# A nanobody against a Bradyrhizobium helix-turn-helix domain-containing protein

Target: MMRRANEIDGIIGANLRFYRLMREMTQEQLGLAVGLSFQQIQKYEKALNRVAVSTLLDISKALDIPMVLFWTERQSAQSVTLEGREAQLPDAF

Starting nanobody, numbered sequentially rather than by an antibody scheme: QVQLVESGGGLVQAGGSLRLSCAASGSISDHYQMGWYRQAPGKQRELVATIGSNGVIRYADSVKGRFTISRDNAKNTVYLQMNSLKPEDTAVYYCRHQQIVGPLVYDYWGQGTQVTVSS

Predicted structure:
Amino acid sequence: MMRRANEIDGIIGANLRFYRLMREMTQEQLGLAVGLSFQQIQKYEKALNRVAVSTLLDISKALDIPMVLFWTERQSAQSVTLEGREAQLPDAF
Amino acid sequence: QVQLVESGGGLVQAGGSLRLSCAASGSISDHYQMGWYRQAPGKQRELVATIGSNGVIRYADSVKGRFTISRDNAKNTVYLQMNSLKPEDTAVYYCRHQQIVGPLVYDYWGQGTQVTVSS
């Protein structure tokens, strides 16, 4: 099933917020790192604006994550923890 | 699995210097952030400095210009050079390693090392 653009923007926004929070960065800190205002970051996280691929690349570098994770759909609001390893899962909503 | 070994803490007079090190061993991914957090008694733990696997560095405003984070790739070790130390820098300093493997996030903390700056 091919997804609508708004659905993919929603996935990207949710993942942007999740990984930003895991890296313990504020929207302002992330914005400064990529030359954007915190309001622009907030709009991306809420899927109110589409994120250009070049901007996603800058964000992926600032967060130090593989860019593909932005459009990789996550299982519920929590990440999968590998058994037997210490991990911290954020309470993301 | 990642294990962290911290060293380099101690007691120093104000204006002095210390160098912290944190060696990481085990299965280290291509995507991580590693660095230092600190916690003084009765205060919340705060970021001091981090360096990513891609070389991106962050500092707390309170340490900019005085502290320098660096990495020795061959030893998987990060260093925190702390210059011009102040009594308010007194805290337990914790090494942190956070890495991404596939969609999974793993977060590791060292035992902490005490830094005490006398006035």

The structures and effects that follow came from a structural model and, however plausible, were never checked by experiment.

## 1. H31->E

We began with H31->E in the nanobody's CDR1, where the histidine hydrogen-bonded to target D64 and leaned against I65 and P66. The predicted effect was negative. The model could not place this candidate reliably, perhaps because two neighboring acids would repel each other.

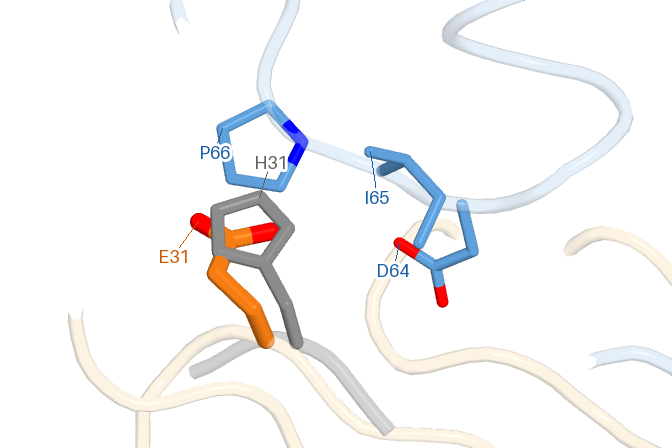
H31->E near target D64, I65 and P66, with the old side chain gray, the new one orange and target residues blue. These views use one predicted model apiece and draw its polar contacts as dashes; only those that persist from model to model count as bonds in the text.

## 2. Y106->H

Over in CDR3, Y106->H replaced a tyrosine that rested on target L82. The predicted effect was neutral, so we stayed with the starting design. Histidine only grazed target E83, which binder Y108 now touched, suggesting that the tyrosine's contact was dispensable.

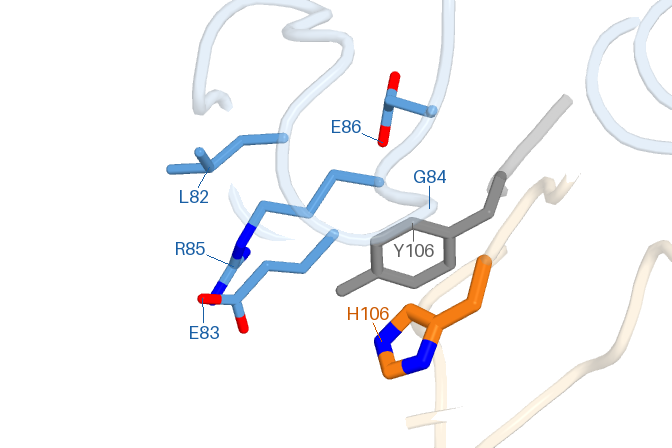
Y106->H near target L82, E83, G84, R85 and E86.

## 3. I100->F

Next came I100->F, at a CDR3 residue nestled against target Y19 and I65. This replacement was expected to hurt. No dependable pose emerged, so we could only suspect that a rigid ring was too bulky for the space.

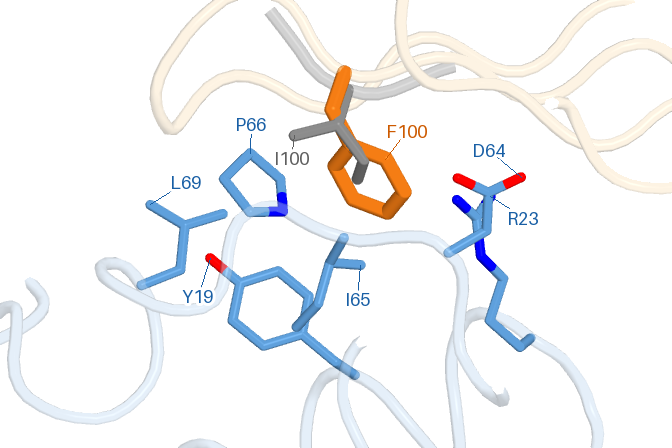
I100->F, overlaid on the earlier pose, near target Y19, R23, D64, I65, P66 and L69.

## 4. G52->N

With G52->N, we put a side chain on a CDR2 glycine that hardly reached target D64. The predicted effect was strongly positive, and this candidate became the running best.

Look at what the asparagine did: it hydrogen-bonded to the backbone of target K61 and A62 and lay against D64. Those residues sit at the end of a helix, where backbone carbonyls often lack partners, so a small amide probably suited the spot. The neighbors adjusted too. Binder H31 and Y32 gained contacts with target D64, while binder I100 lost touch with target Y19.

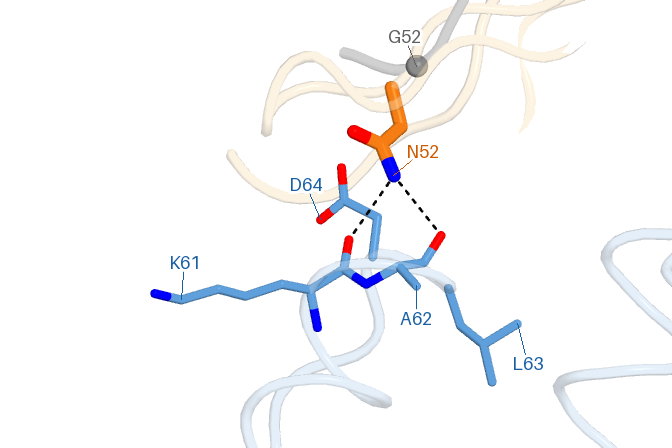
G52->N near target K61, A62, L63 and D64.

## 5. N54->L

Two residues along, N54->L replaced an asparagine that touched target K61 and hydrogen-bonded to its backbone. For this candidate the predicted effect was negative. Leucine still rested against K61, but a hydrocarbon side chain cannot make that hydrogen bond, which likely explained the setback.

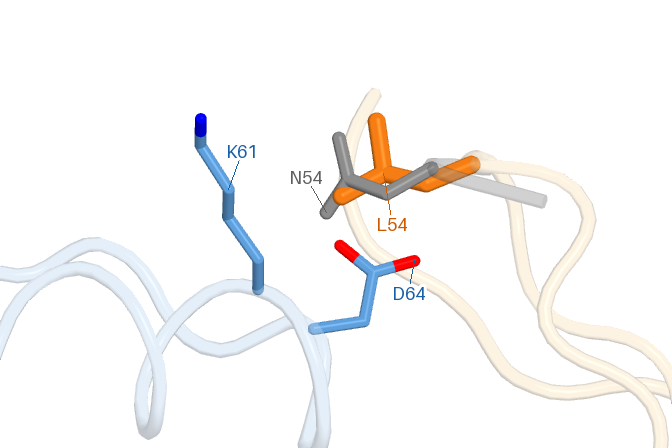
N54->L near target K61 and D64.

## 6. G102->Y

Back in CDR3, we tried G102->Y, where the glycine just brushed target L69. It was expected to hurt. Yet the tyrosine settled against target L69 and T72, and elsewhere more contacts formed than broke. The contacts did not explain the result, though the loop may have needed glycine's flexibility.

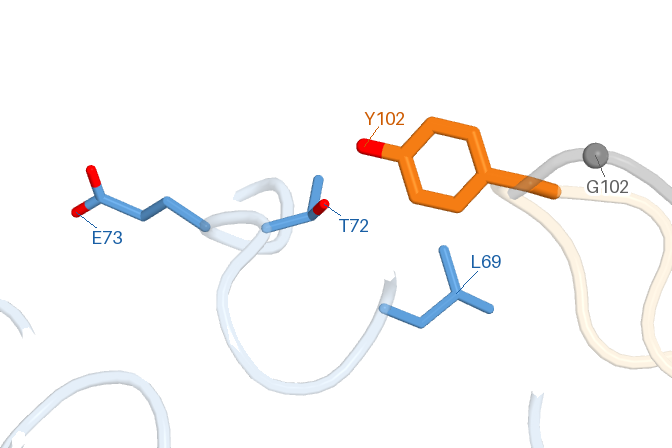
G102->Y near target L69, T72 and E73.

## 7. R96->Y

At the base of CDR3, R96->Y removed an arginine that formed a salt bridge with target E24, while also lying near the like-charged target R85. The predicted effect was strongly negative, and the model found no convincing pose. The salt bridge was probably worth much more than any repulsion from R85 cost.

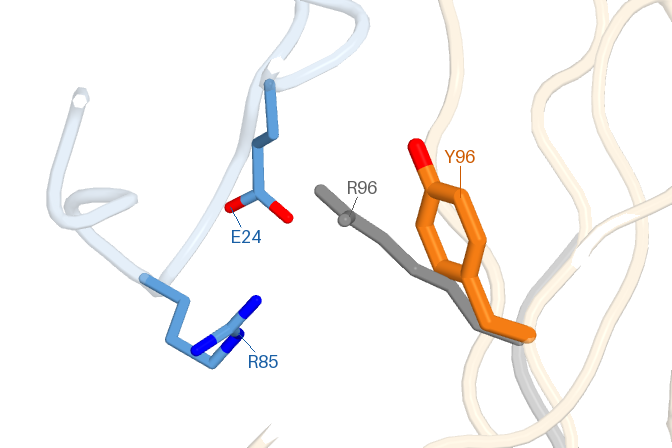
R96->Y, overlaid on the earlier pose, near target E24 and R85.

## 8. Q98->A

Now consider Q98->A. This CDR3 glutamine lay against target M22, hydrogen-bonded to its backbone, and bonded to target R23 through both side chain and main chain. The replacement was expected to hurt badly. Alanine retained only the main-chain bond to R23, suggesting that the amide side chain had been an anchor.

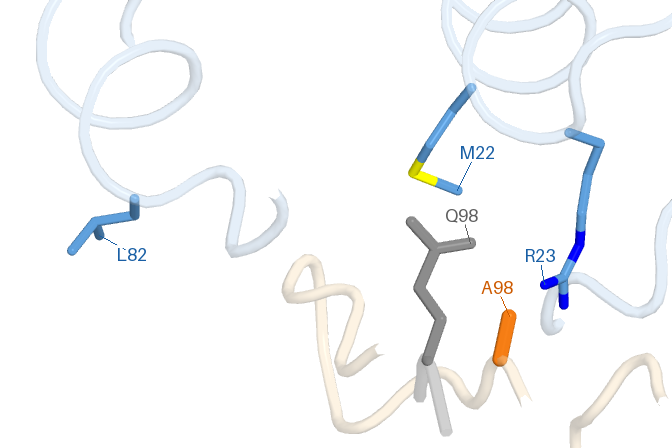
Q98->A near target M22, R23 and L82.

## 9. N52->L

We returned to CDR2 with N52->L, replacing the asparagine that bonded to the backbone of target K61 and A62. Here the predicted effect was negative. Leucine touched target R23, L63 and D64, but both hydrogen bonds vanished, the pose moved, and binder Y32 lost its bond to target D64. Filling the space was apparently not enough.

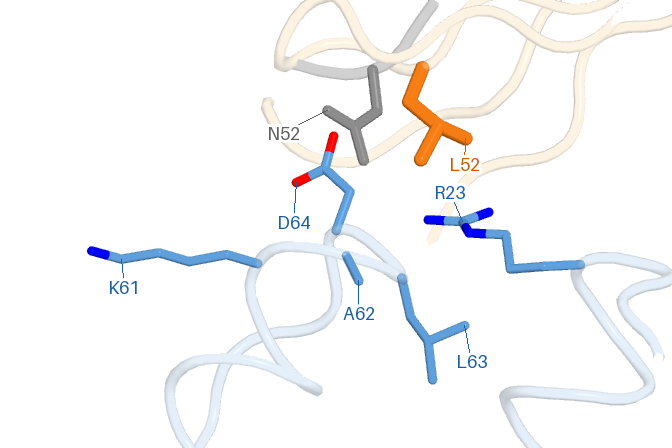
N52->L near target R23, K61, A62, L63 and D64.

## 10. N52->H

At the same position, N52->H put a polar ring in place of the amide that held the target's K61 and A62 backbone. This candidate was expected to hurt severely, and it could not be positioned with confidence. Taken with glycine and leucine, that suggested the site needed hydrogen bonding from a side chain of asparagine's size and shape.

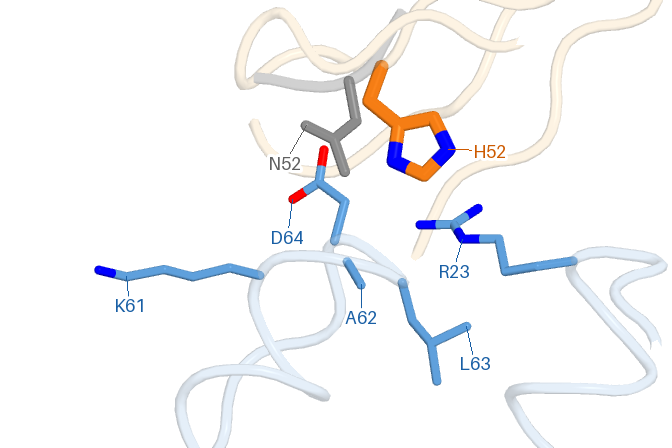
N52->H near target R23, K61, A62, L63 and D64.

## 11. V105->I

V105->I added one carbon to a CDR3 valine resting on target M22. The predicted effect was positive, making this the running best, with N52 retained. Isoleucine kept M22 and also reached target F18, while binder Y108 met target L82. The longer side chain probably covered the hydrophobic face of that helix more fully.

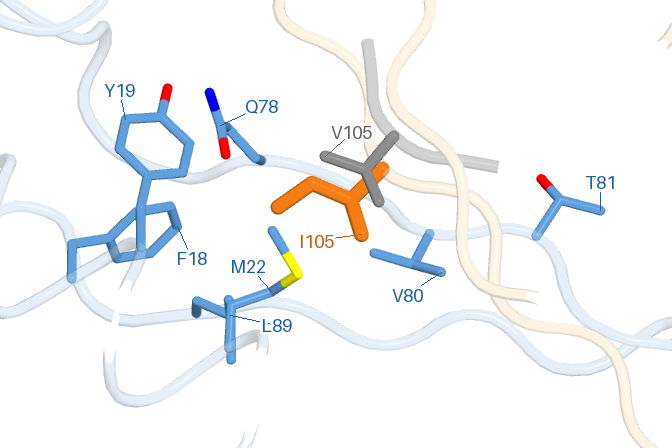
V105->I near target F18, Y19, M22, Q78, V80, T81 and L89.

## 12. D107->Y

Nearby, D107->Y replaced an aspartate that skimmed target V80, T81 and L82. It was expected neither to help nor to hurt, and we left it behind. Tyrosine merely grazed target M22, so neither side chain seemed to contribute much.

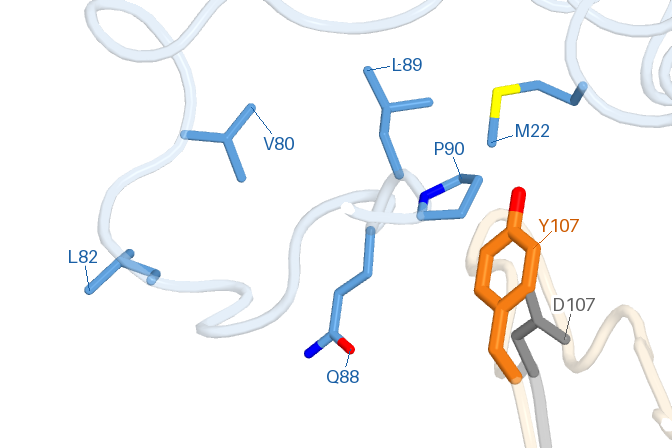
D107->Y near target M22, V80, L82, Q88, L89 and P90.

## 13. Y32->F

In CDR1, Y32->F removed the hydroxyl from a residue whose backbone hydrogen-bonded to target D64. The predicted effect was negligible, and the running best stood. Although the pose moved, phenylalanine kept the bond, as you might expect for a main-chain contact.

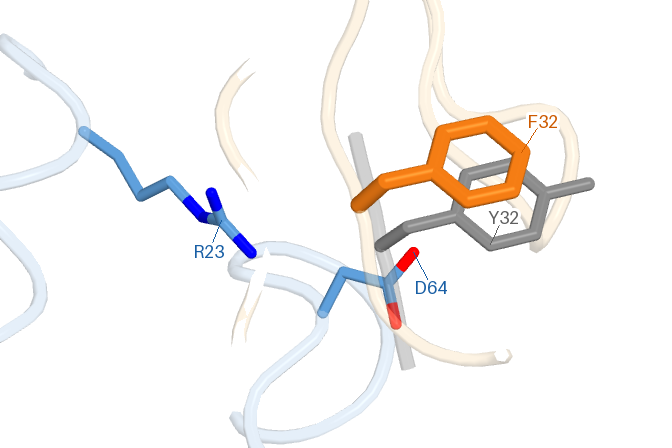
Y32->F near target R23 and D64.

## 14. D30->R

D30->R reversed the charge of a CDR1 residue in glancing contact with target D64. We saw no appreciable predicted effect and kept the aspartate. Arginine also scarcely reached D64, presumably staying too distant for a useful salt bridge.

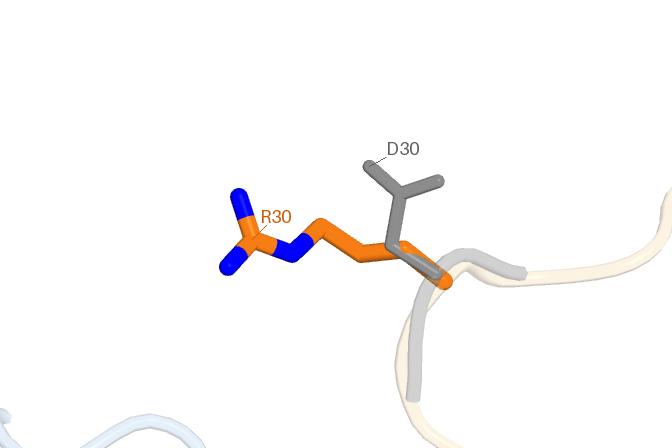
A close-up of D30->R, with no target residue near enough to be drawn.

## 15. P103->R

Then came P103->R, at a CDR3 proline that lightly touched target L69 and Q78. Its predicted effect was neutral, so the proline stayed. Arginine brushed those same residues and T72, apparently gaining no real hold.

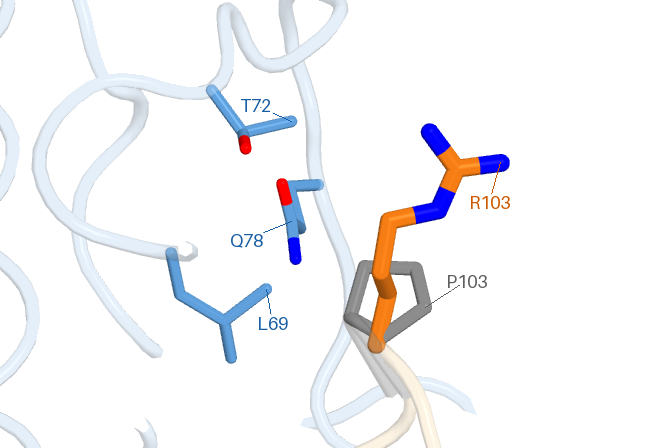
P103->R near target L69, T72 and Q78.

## 16. Q98->E

With Q98->E, we swapped amide for acid at the glutamine that gripped target M22 and R23. The predicted effect was sharply negative. Glutamate did form a salt bridge with R23, but the M22 contacts disappeared and the pose changed.

Notice what it shared with alanine: neither side chain could donate a hydrogen bond to M22's backbone carbonyl. That loss probably mattered more than the charge pairing.

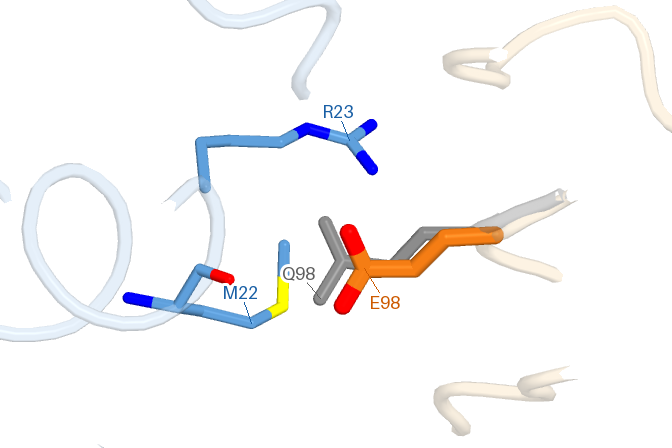
Q98->E near target M22 and R23.

## 17. R58->K

R58->K concerned a CDR2 arginine that hydrogen-bonded to target Q29 and the backbone of R23 and E24, while lying along M25. This candidate was expected to make little difference, and we retained arginine. Lysine preserved only the R23 bond and the M25 contact, which seemed to suffice.

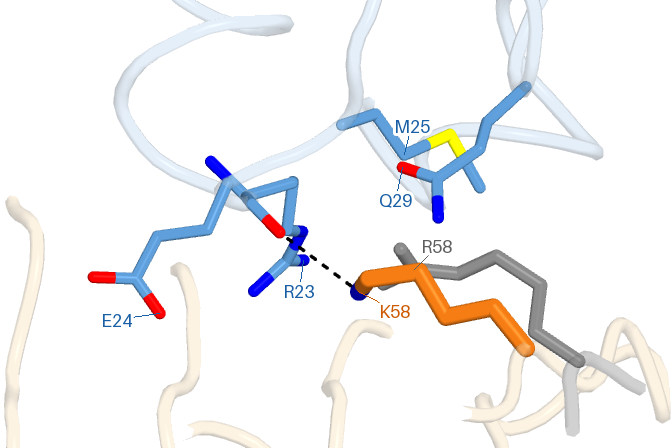
R58->K near target R23, E24, M25 and Q29.

## 18. Y106->E

We revisited CDR3 with Y106->E, where the tyrosine by now only grazed target V80. The replacement was expected to help, and it joined the running best. Glutamate made no lasting target contact, and binder Y108 let go of target L82, so the contacts offered no explanation. Since histidine had been neutral in an earlier background, charge or solvent exposure may have mattered, but that remained a guess.

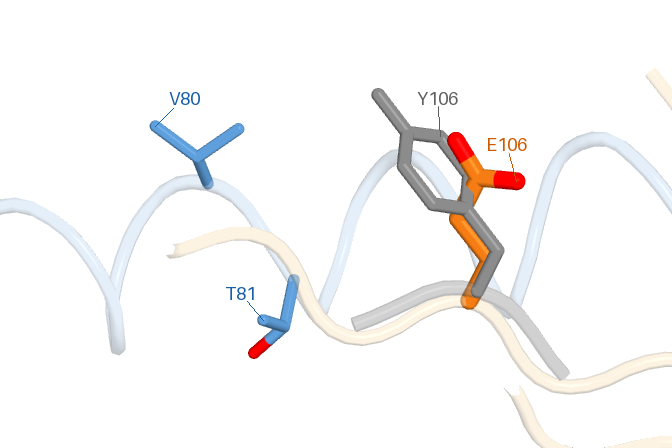
Y106->E near target V80 and T81.

## What the target favored

The best design overall carried G52->N, V105->I and Y106->E. Its interface was modelled with confidence, and the predicted effect relative to the start was strongly positive.

Final nanobody: QVQLVESGGGLVQAGGSLRLSCAASGSISDHYQMGWYRQAPGKQRELVATINSNGVIRYADSVKGRFTISRDNAKNTVYLQMNSLKPEDTAVYYCRHQQIVGPLIEDYWGQGTQVTVSS

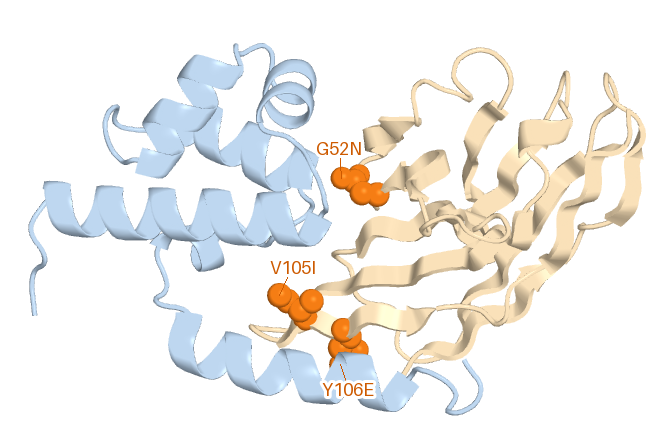
The final complex, with the target pale blue, the binder pale orange and the side chains that differ from the start as orange spheres.

So what should you take away? The predictions favored precise polar contacts at two helix ends. At the target's K61 to D64, that meant asparagines at binder 52 and 54 bonding to backbone, with binder H31, Y32 and S53 holding D64. At the target's M22 to E24, it meant glutamine at binder 98 and arginine at 96, supported by binder Y37 and either arginine or lysine at 58.

Beside these, the predictions favored branched hydrophobic side chains: isoleucine at binder 100 against target I65 and P66, and at 105 against target F18 and M22. Glutamate was preferred at binder 106 for unclear reasons, while binder 30, 32, 103 and 107 tolerated the replacements tried.

The predictions argued against acids at binder 31 or 98, rings at 52, 96, 100 or 102, and trading the amides at 52, 54 or 98 for hydrocarbon side chains.